# Molybdopterin synthase sulfur carrier subunit: Fv interface notes

Target, molybdopterin synthase sulfur carrier subunit (bacterial): MKIELLLFASLKEKVGKSQVVVETNEHCTVQSLLDALFIQHPATNPFAKSIVVSVNREFADRGQVIQANDEVAIFPPVSGG

Starting design, an antibody Fv, with each chain numbered sequentially from its first residue: VH: EVKLLESGPGLVAPSESLSITCTISGFSLTRDGVSWIRQPPGKGLEWLGVIKGSGSTDFNSLFKSRLSITRDNSKSQVFLEMDSLQTDDTAMYYCAKELLPGVMDYWGQGTSVTVSS VL: EIVMTQSPKFMSTSIGDRVNITCKATQNVEVYVTWYQQKPGQSPQALIFLTTIRFTGVPARFTGSGSGTDFTLTINNVKSEDLADYFCLQYHRSERTFGSGTKLEIK

Predicted complex (target, then binder):
């Protein structure tokens, strides 16, 4: 299953793209999608602990199951002072 | 181009009901939520409620017993209904598009509602 | 219900100054805070969402910080067009709550 992730703000700047494709298993959670993202797009690793995820324009918990046609966006963590 | 426009009665008698229509263009009601916010004269903003792209609703608990939010997707309209108005319900009423929950990226110009005998 | 207490209620400042506006939540709202600007006679406009992320077109002199219960909007190098009311909004759960507001005036 291929999921298209929309990237925002410093994530978009770090990766150099507004979106990336992540390959994952058919029964994918937000957490397993993020794990696959960090492997397939290592530039995203510095954001790993505090990424915020939306699924179909709603904020999503890490355990939420993702469907093939879901719109998934990820947002960077709060910047440290 | 995203636009929202509120249309309401202007003046409402105490204990009567309020009905406001938000007419939208440039986005899909089945994808993006629409929130209602009010602002009493010279005061701050109060979030009233939202109808989400799914059609489900959430309300500010202070107003929940008096509020109804519905929509007509074919007319590109969202409706706010509020019962049992009192003079402290006098306010500017706004509808706003939600990019994400709590992230209102486009607002209507507002419609003024005065509750007076 | 989560209450957002905003301070100061009123601030008068000079062009070029740095201004800090704070919001304090009665419960942990993680990073789910948006800041809005309302210029006189206008509808509110979003400045920053998820505590730190600026909307397109918002000048870099506007920055957001904080997490949990304490949040700050900072305006660096204040300009005359920054005369407005400022509101935070929390949206940690289904219910959204605005802060009490801060009126910023320019001397």
């Amino acid at each position: 299953m291929k999921i298209e992730l929309l990237l925002f703000a410093s994530l978009k700047e770090k990766v150099g793209k507004s979106q990336v494709v992540v390959e994952t298993n058919e029964h994918c959670t937000v957490q397993s999608l993020l794990d696959a993202l960090f492997i397939q797009h290592p530039a995203t690793n510095p954001f790993a602990k505090s990424i915020v995820v939306s699924v179909n324009r709603e904020f999503a918990d890490r355990g939420q199951v993702i469907q093939a046609n879901d719109e998934v966006a990820i947002f960077p963590p709060v910047s440290g002072g | 181009e995203v636009k929202l426009l509120e249309s309401g009665p202007g003046l409402v008698a105490p204990s009567e009901s309020l009905s406001i229509t938000c007419t939208i263009s440039g986005f899909s009601l089945t994808r993006d939520g629409v929130s209602w916010i009010r602002q009493p004269p010279g005061k701050g903003l109060e979030w009233l409620g939202v109808i989400k792209g799914s059609g489900s609703t959430d309300f500010n608990s202070l107003f929940k017993s008096r509020l109804s939010i519905t929509r007509d997707n074919s007319k590109s309209q969202v409706f706010l209904e509020m019962d049992s108005l009192q003079t402290d319900d006098t306010a500017m009423y706004y509808c706003a598009k939600e990019l994400l929950p709590g992230v209102m990226d486009y607002w209507g110009q507002g419609t003024s509602v005065t509750v007076s005998s | 219900e989560i209450v957002m207490t905003q301070s100061p209620k009123f601030m008068s400042t000079s062009i070029g100054d740095r201004v800090n506006i704070t919001c304090k939540a009665t419960q942990n709202v993680e990073v789910y805070v948006t800041w809005y600007q309302q210029k006189p006679g206008q509808s509110p406009q979003a400045l920053i969402f998820l505590t730190t992320i600026r909307f397109t077109g918002v000048p870099a002199r506007f920055t957001g910080s904080g997490s949990g219960t304490d949040f700050t909007l900072t305006i660096n190098n204040v300009k005359s067009e920054d005369l407005a009311d400022y509101f935070c909004l929390q949206y940690h759960r289904s219910e959204r709550t605005f802060g009490s507001g801060t009126k910023l005036e320019i001397k």

Every structure and every outcome on this page is computed by a structure prediction model; none has been measured at the bench.

## CDR-H3, CDR-L3 and CDR-H1

The first mutant carries L100D in VH. L100 sits in CDR-H3, where it packs against R57, F59 and F75 of the target. The mutation swaps a greasy, branched side chain for a short, negatively charged one.

Think of L100D as a downgrade to predicted binding. The working design stays as it was. The model no longer settles on a placement for D100, so there are no new contacts to read. Aspartate could in principle suit the positive charge of R57, but it is a poor match for the two phenylalanines, and that is the likelier reason for the drop.

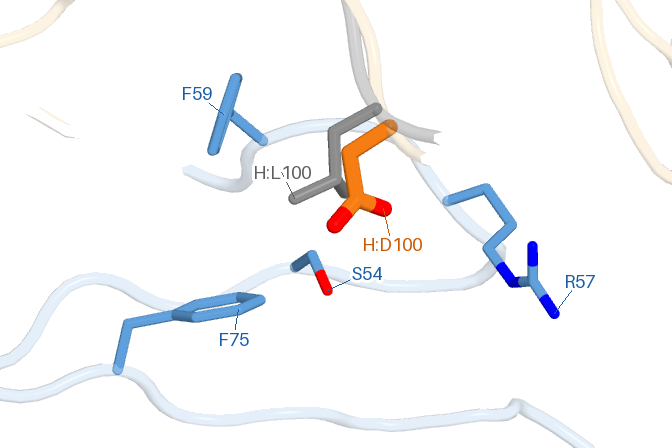
VH L100D, old side chain gray and new one orange, laid onto the earlier design's pose, with target residues S54, R57, F59 and F75 in blue. Throughout, dashed lines are the polar contacts of just the one model drawn; the text goes by what most predictions agree on, which may be fewer bonds.

The next mutation is Y91E in VL. Y91 belongs to CDR-L3 and packs on target F59, ring against ring. Glutamate removes the aromatic ring and brings in a negative charge.

If Y91E is applied to the binder, predicted binding will stay about flat. It is not carried forward. The predicted pose shifts, and E91 ends up with only a marginal contact to target S79. Because the whole arrangement moves, the result says little about what the Y91–F59 contact is worth by itself, and the contacts don't explain why the change costs nothing.

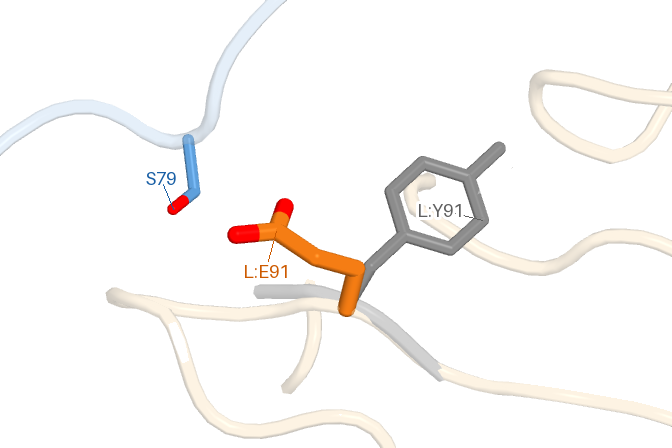
VL Y91E, with the old binder laid onto the new pose and target residue S79 drawn.

R31N changes CDR-H1 of VH. R31 has mixed surroundings: it lies against target R57, which has the same charge, and it forms a salt bridge with target E71. Asparagine is shorter and neutral, so it removes both the repulsion and the attraction.

Scored R31N. Verdict: predicted loss. The working design keeps R31. N31 has no reliable placement in the model. The likely reason is that a neutral side chain cannot replace the salt bridge to E71, and that this outweighs any relief from the like charge at R57.

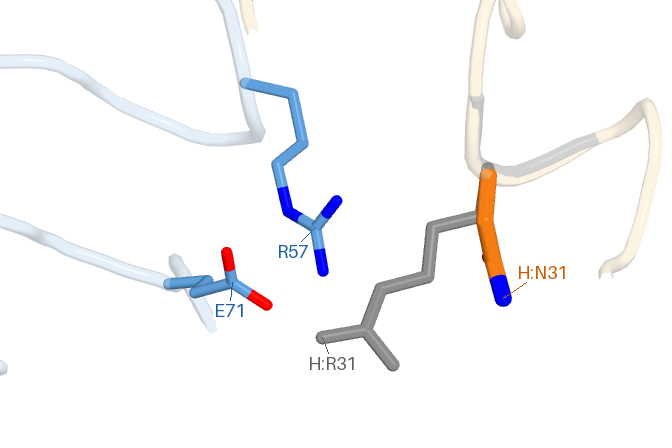
VH R31N laid onto the earlier design's pose, with target residues R57 and E71 drawn.

E95F returns to CDR-L3 of VL. E95 has no steady contact with the target. The mutation trades a charged side chain for a large aromatic one.

Think of E95F as an upgrade to predicted binding. It joins the working design, and all later mutants are built on it. F95 has no steady target contact either, so the contacts don't account for the gain. An effect within the antibody itself is possible, but nothing here shows one.

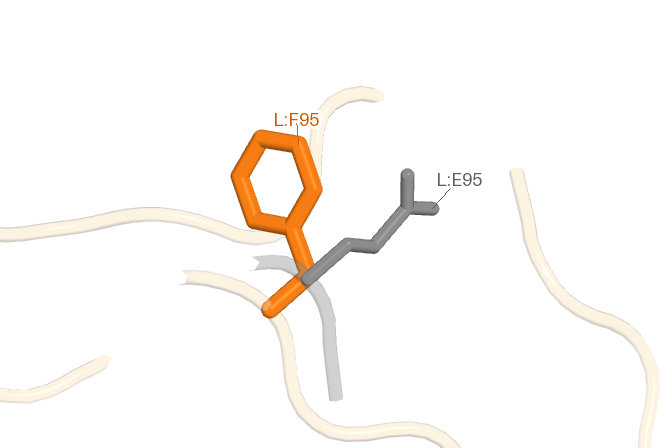
VL E95F, with no target residue close enough to be drawn.

## The R57 contacts and the start of CDR-L2

This mutant carries two VH mutations, D32E in CDR-H1 and L100V in CDR-H3. D32 forms a salt bridge with target R57, while L100 packs on R57, F59 and F75. Glutamate keeps the negative charge on a longer side chain; valine stays greasy but is smaller than leucine.

If D32E and L100V are applied together, predicted binding will go down by a large margin. Neither is kept. The model gives no dependable position for E32 or V100. With both residues changed at once, this mutant cannot say which one does the damage.

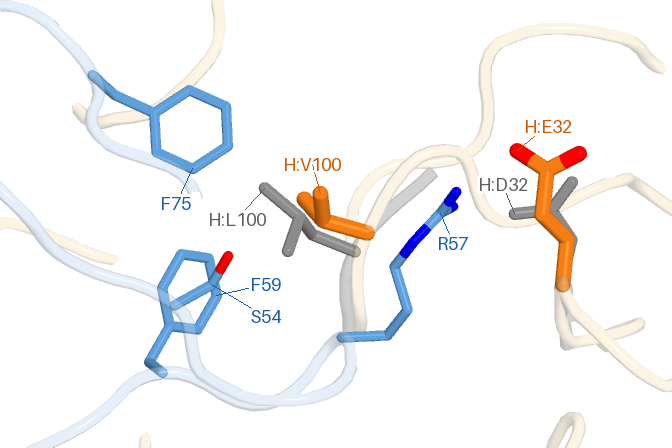
VH D32E and L100V laid onto the earlier design's pose, with target residues S54, R57, F59 and F75 drawn.

F49V moves to VL, at a framework position just ahead of CDR-L2. F49 packs on target F75, another aromatic pair. Valine is still hydrophobic, but it is much smaller and has no ring.

Scored F49V. Verdict: large predicted loss. F49 stays in the working design. No trustworthy pose comes back for V49. The probable cause is the loss of size and aromatic surface facing F75.

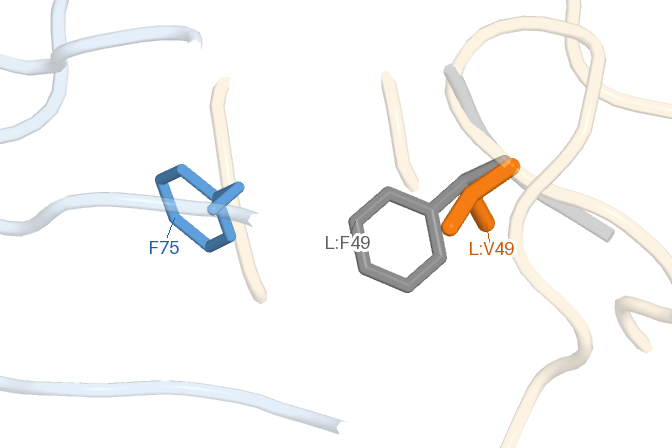
VL F49V laid onto the earlier design's pose, with target residue F75 drawn.

L50M is one residue along, in CDR-L2 of VL. L50 packs on target V52, F59 and F75. Methionine is also nonpolar and not very different in size, but its chain is unbranched and more flexible.

Think of L50M as a steep downgrade to predicted binding. The working design keeps L50. The model cannot place M50 with any certainty. Since both side chains are greasy, the penalty probably comes from shape: leucine's compact, branched form seems to suit this spot better than a flexible chain.

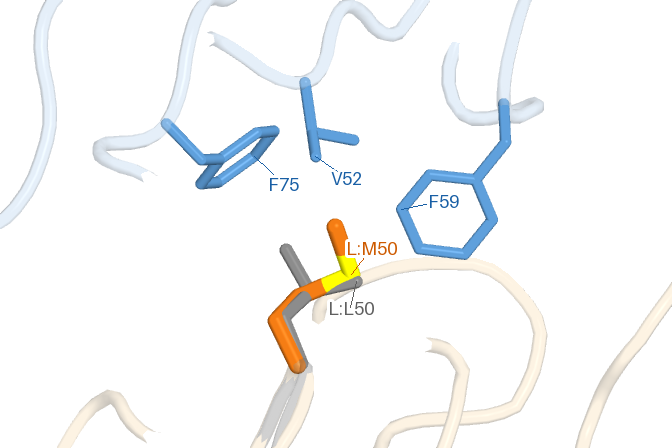
VL L50M laid onto the earlier design's pose, with target residues V52, F59 and F75 drawn.

L100I goes back to CDR-H3 of VH. In the working design L100 still packs on target R57, F59 and F75. Isoleucine has the same atoms as leucine, with the branch one carbon closer to the backbone.

If L100I is applied to the binder, predicted binding will go down. The mutation is dropped. The binder adopts a different pose, in which I100 packs on target V52 and P77 and no longer on R57, F59 or F75. Hydrophobicity is unchanged, so the position of the branch is the likely problem.

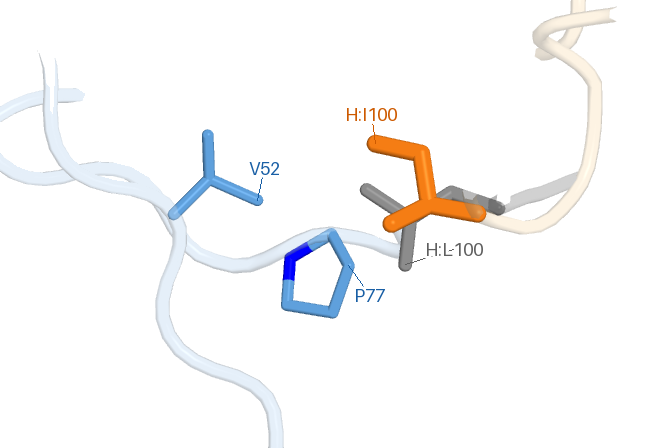
VH L100I, with the old binder laid onto the new pose and target residues V52 and P77 drawn.

L100V now appears by itself, without D32E. The contacts at stake are the same: R57, F59 and F75 of the target, all met by L100. Valine is branched like isoleucine but shorter.

Scored L100V. Verdict: large predicted loss. L100 remains. V100 has no settled placement. The mutation is therefore enough to cause a large drop without any help from D32E. A shorter side chain probably cannot fill the space that leucine fills.

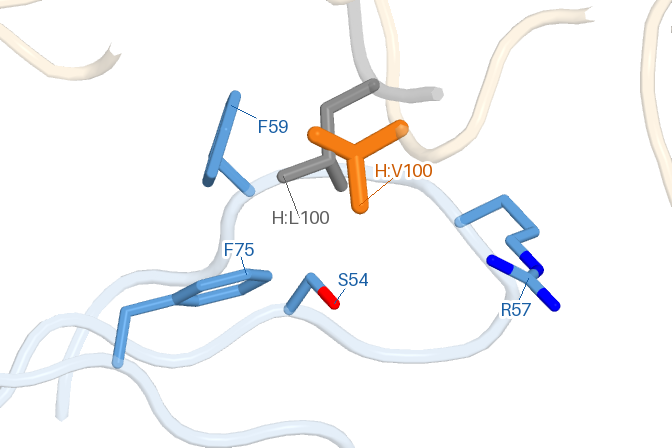
VH L100V as a single mutation, with target residues S54, R57, F59 and F75 drawn.

The next mutant pairs D32E in VH with F49Y in VL. D32 holds its salt bridge to target R57, and F49 packs on target F75. Both changes are conservative: one keeps the negative charge, the other keeps the aromatic ring and adds a hydroxyl.

Think of D32E plus F49Y as a neutral edit for predicted binding. The pair is not carried forward. E32 still forms the salt bridge with R57 and also packs against it, while Y49 still packs on F75. The likely reading is that charge matters at position 32 and a ring at position 49, though a small gain from one mutation could be hiding a small loss from the other.

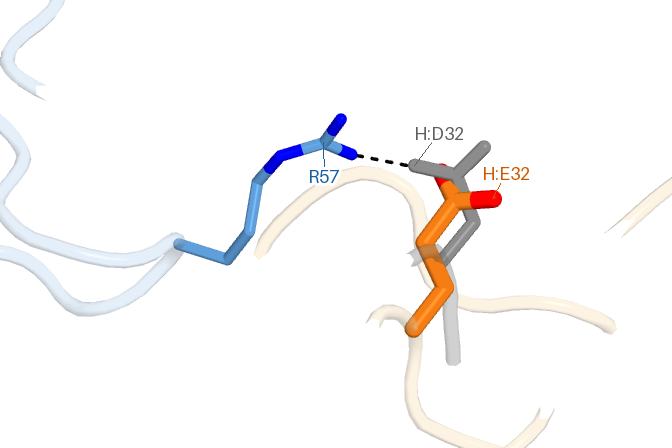
VH D32E from the mutant that also carries VL F49Y, with target residue R57 drawn.

## CDR-L2 and the P101 position of CDR-H3

F55L lies in CDR-L2 of VL. F55 makes no steady contact with the target. Leucine is smaller and not aromatic, but still hydrophobic.

If F55L is applied to the binder, predicted binding will go up. It becomes part of the working design, alongside E95F. L55 doesn't reach the target steadily either, so the interface offers no explanation for the gain.

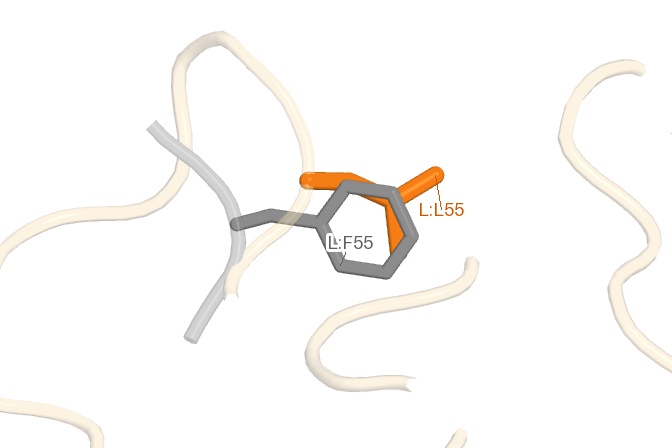
VL F55L, with no target residue close enough to be drawn.

L50Y revisits the CDR-L2 position of VL that packs on target V52, F59 and F75. Tyrosine is larger than leucine, aromatic and partly polar.

Scored L50Y. Verdict: large predicted loss. L50 stays. The pose changes, and Y50 packs on V52 and F75 but not on F59. The ring is probably too bulky for the space leucine occupies. Together with L50M, this suggests a position that is strict about shape as well as greasiness.

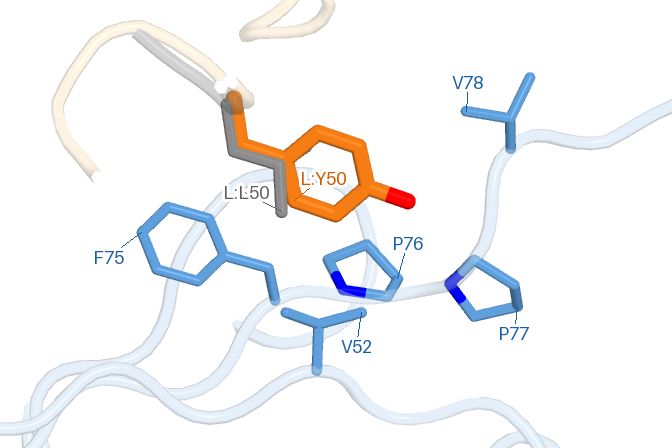
VL L50Y, with the old binder laid onto the new pose and target residues V52, F75, P76, P77 and V78 drawn.

P101Y is in CDR-H3 of VH, right after L100. P101 packs on target E58 and F59. Tyrosine would add a ring and a hydroxyl, and it would remove proline's restraint on the backbone.

Think of P101Y as a severe downgrade to predicted binding. The working design keeps P101. The model finds no convincing placement for Y101. Tyrosine's much greater size is a plausible cause, and the loss of proline's stiffness may add to it; this mutant cannot separate the two.

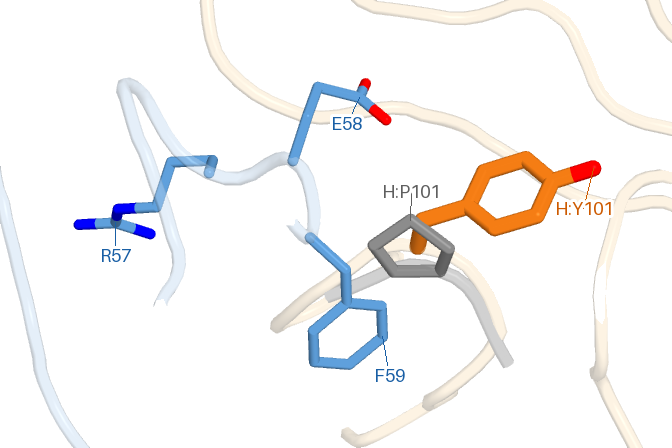
VH P101Y laid onto the earlier design's pose, with target residues R57, E58 and F59 drawn.

## CDR-H2, the W99 position and I53

This mutant carries S56K in CDR-H2 and L99W in CDR-H3, both in VH. S56 has no steady contact with the target, and L99 only grazes target R57. One mutation adds a positive charge, the other a large aromatic surface.

If S56K and L99W are applied together, predicted binding will go up. Both join the working design. W99 now packs on target F8, R57 and F75, while K56 still has no steady contact. Elsewhere in VH, K52 gains a salt bridge with target E58, and K97 no longer sits near the like charge of R57. The broad contact of W99 is the most visible likely contributor, but the two mutations arrive together and the credit can't be divided.

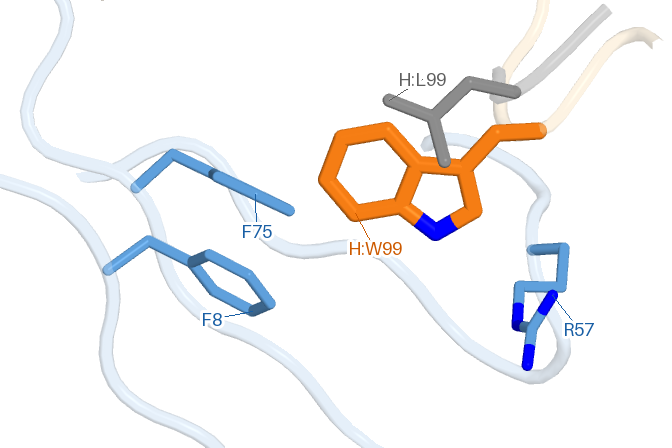
VH L99W from the mutant that also carries S56K, with target residues F8, R57 and F75 drawn.

I53F is in CDR-L2 of VL. I53 packs on target A9, F75 and P76. Phenylalanine is bulkier, flat and aromatic.

Scored I53F. Verdict: large predicted loss. I53 is retained. F53 touches the same three residues, A9, F75 and P76, but VH W99 loses its contact with F75. The larger ring probably crowds the area around F75, which both chains share.

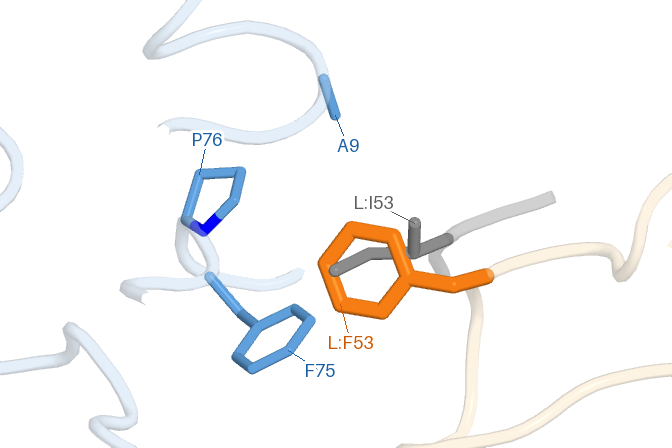
VL I53F, with target residues A9, F75 and P76 drawn.

L100V is tried again in VH, this time with W99 next door. L100 still packs on target R57, F59 and F75.

Think of L100V in this setting as a downgrade to predicted binding. L100 stays. This time the model does place V100, which packs on R57 and F59 but misses F75. That fits the idea that valine is too short to cover everything leucine covers.

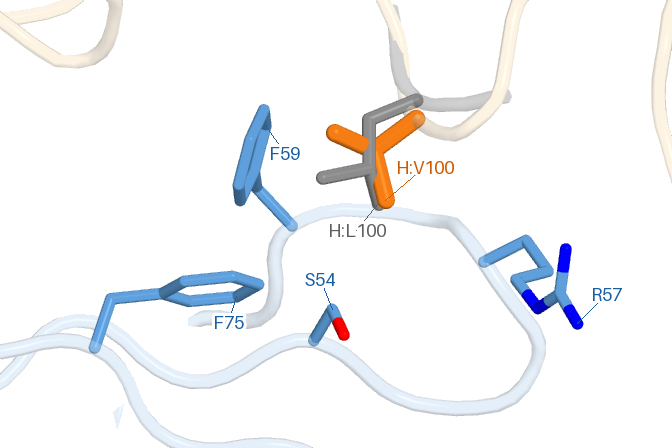
VH L100V in the working design that carries W99, with target residues S54, R57, F59 and F75 drawn.

The last mutant changes K56I and W99L in VH. K56 has no steady target contact, while W99 packs on F8, R57 and F75. Position 99 returns to its original leucine, but position 56 becomes isoleucine, not the original serine.

If K56I and W99L are applied together, predicted binding will go down. The working design keeps K56 and W99. L99 again only grazes R57, I56 has no steady contact, and K97 is back beside the like charge of R57. Losing the tryptophan's contacts is the likely reason, though K56 may also play a part.

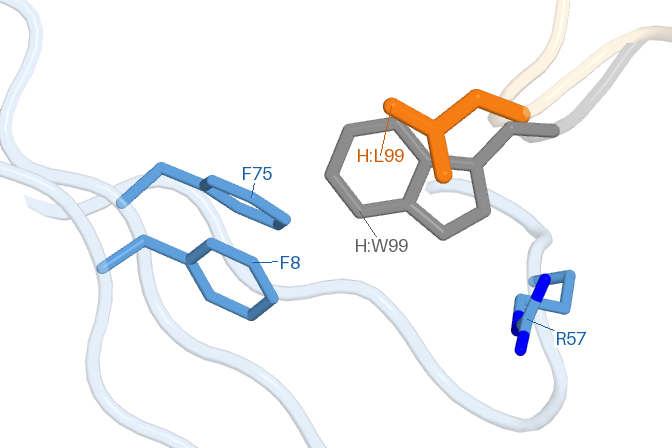
VH W99L from the mutant that also carries K56I, with target residues F8, R57 and F75 drawn.

The overall best is therefore the working design with S56K and L99W in VH and F55L and E95F in VL. It is predicted to bind far better than the starting design, and the model is confident in its interface.

Final design: VH: EVKLLESGPGLVAPSESLSITCTISGFSLTRDGVSWIRQPPGKGLEWLGVIKGSGKTDFNSLFKSRLSITRDNSKSQVFLEMDSLQTDDTAMYYCAKEWLPGVMDYWGQGTSVTVSS VL: EIVMTQSPKFMSTSIGDRVNITCKATQNVEVYVTWYQQKPGQSPQALIFLTTIRLTGVPARFTGSGSGTDFTLTINNVKSEDLADYFCLQYHRSFRTFGSGTKLEIK

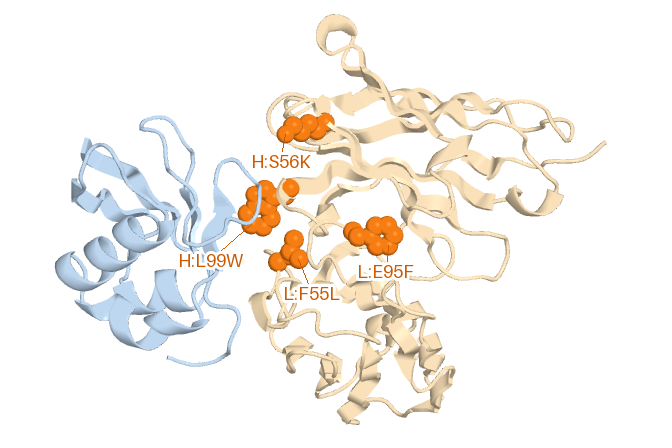
The whole final complex, target pale blue and binder pale orange, with the side chains that differ from the starting design as orange spheres.

## What this target wants from a binder

The predictions favor a greasy, closely fitted core around target F59 and F75, with charged contacts at its edge.

In VH, position 100 wants leucine: aspartate, isoleucine and valine all lose ground. Position 101 favors proline over tyrosine, the only alternative tried. Position 99 appears to want a large aromatic that reaches F8, R57 and F75, although tryptophan was only ever tested along with a change at position 56. Position 32 wants a negative charge facing R57, and glutamate seems tolerable there. K52 pairs with E58 in the final design, but it was never mutated. R31 was better than asparagine in the starting design, yet it is not among the final design's main contacts, so that lesson is weaker.

In VL, position 50 wants leucine, with methionine and tyrosine both far worse. Position 49 wants an aromatic ring against F75; tyrosine looks acceptable, valine does not. Position 53 favors isoleucine over the bulkier phenylalanine. Y91 packs on F59, but the neutral result with glutamate leaves its importance open. The gains from F55L and E95F are useful, but the contacts do not explain them.

What to avoid is a charge in the greasy core, a side chain too short to reach F75, or extra bulk where the fit is already close. Keeping a residue hydrophobic is not enough here; its shape has to fit too.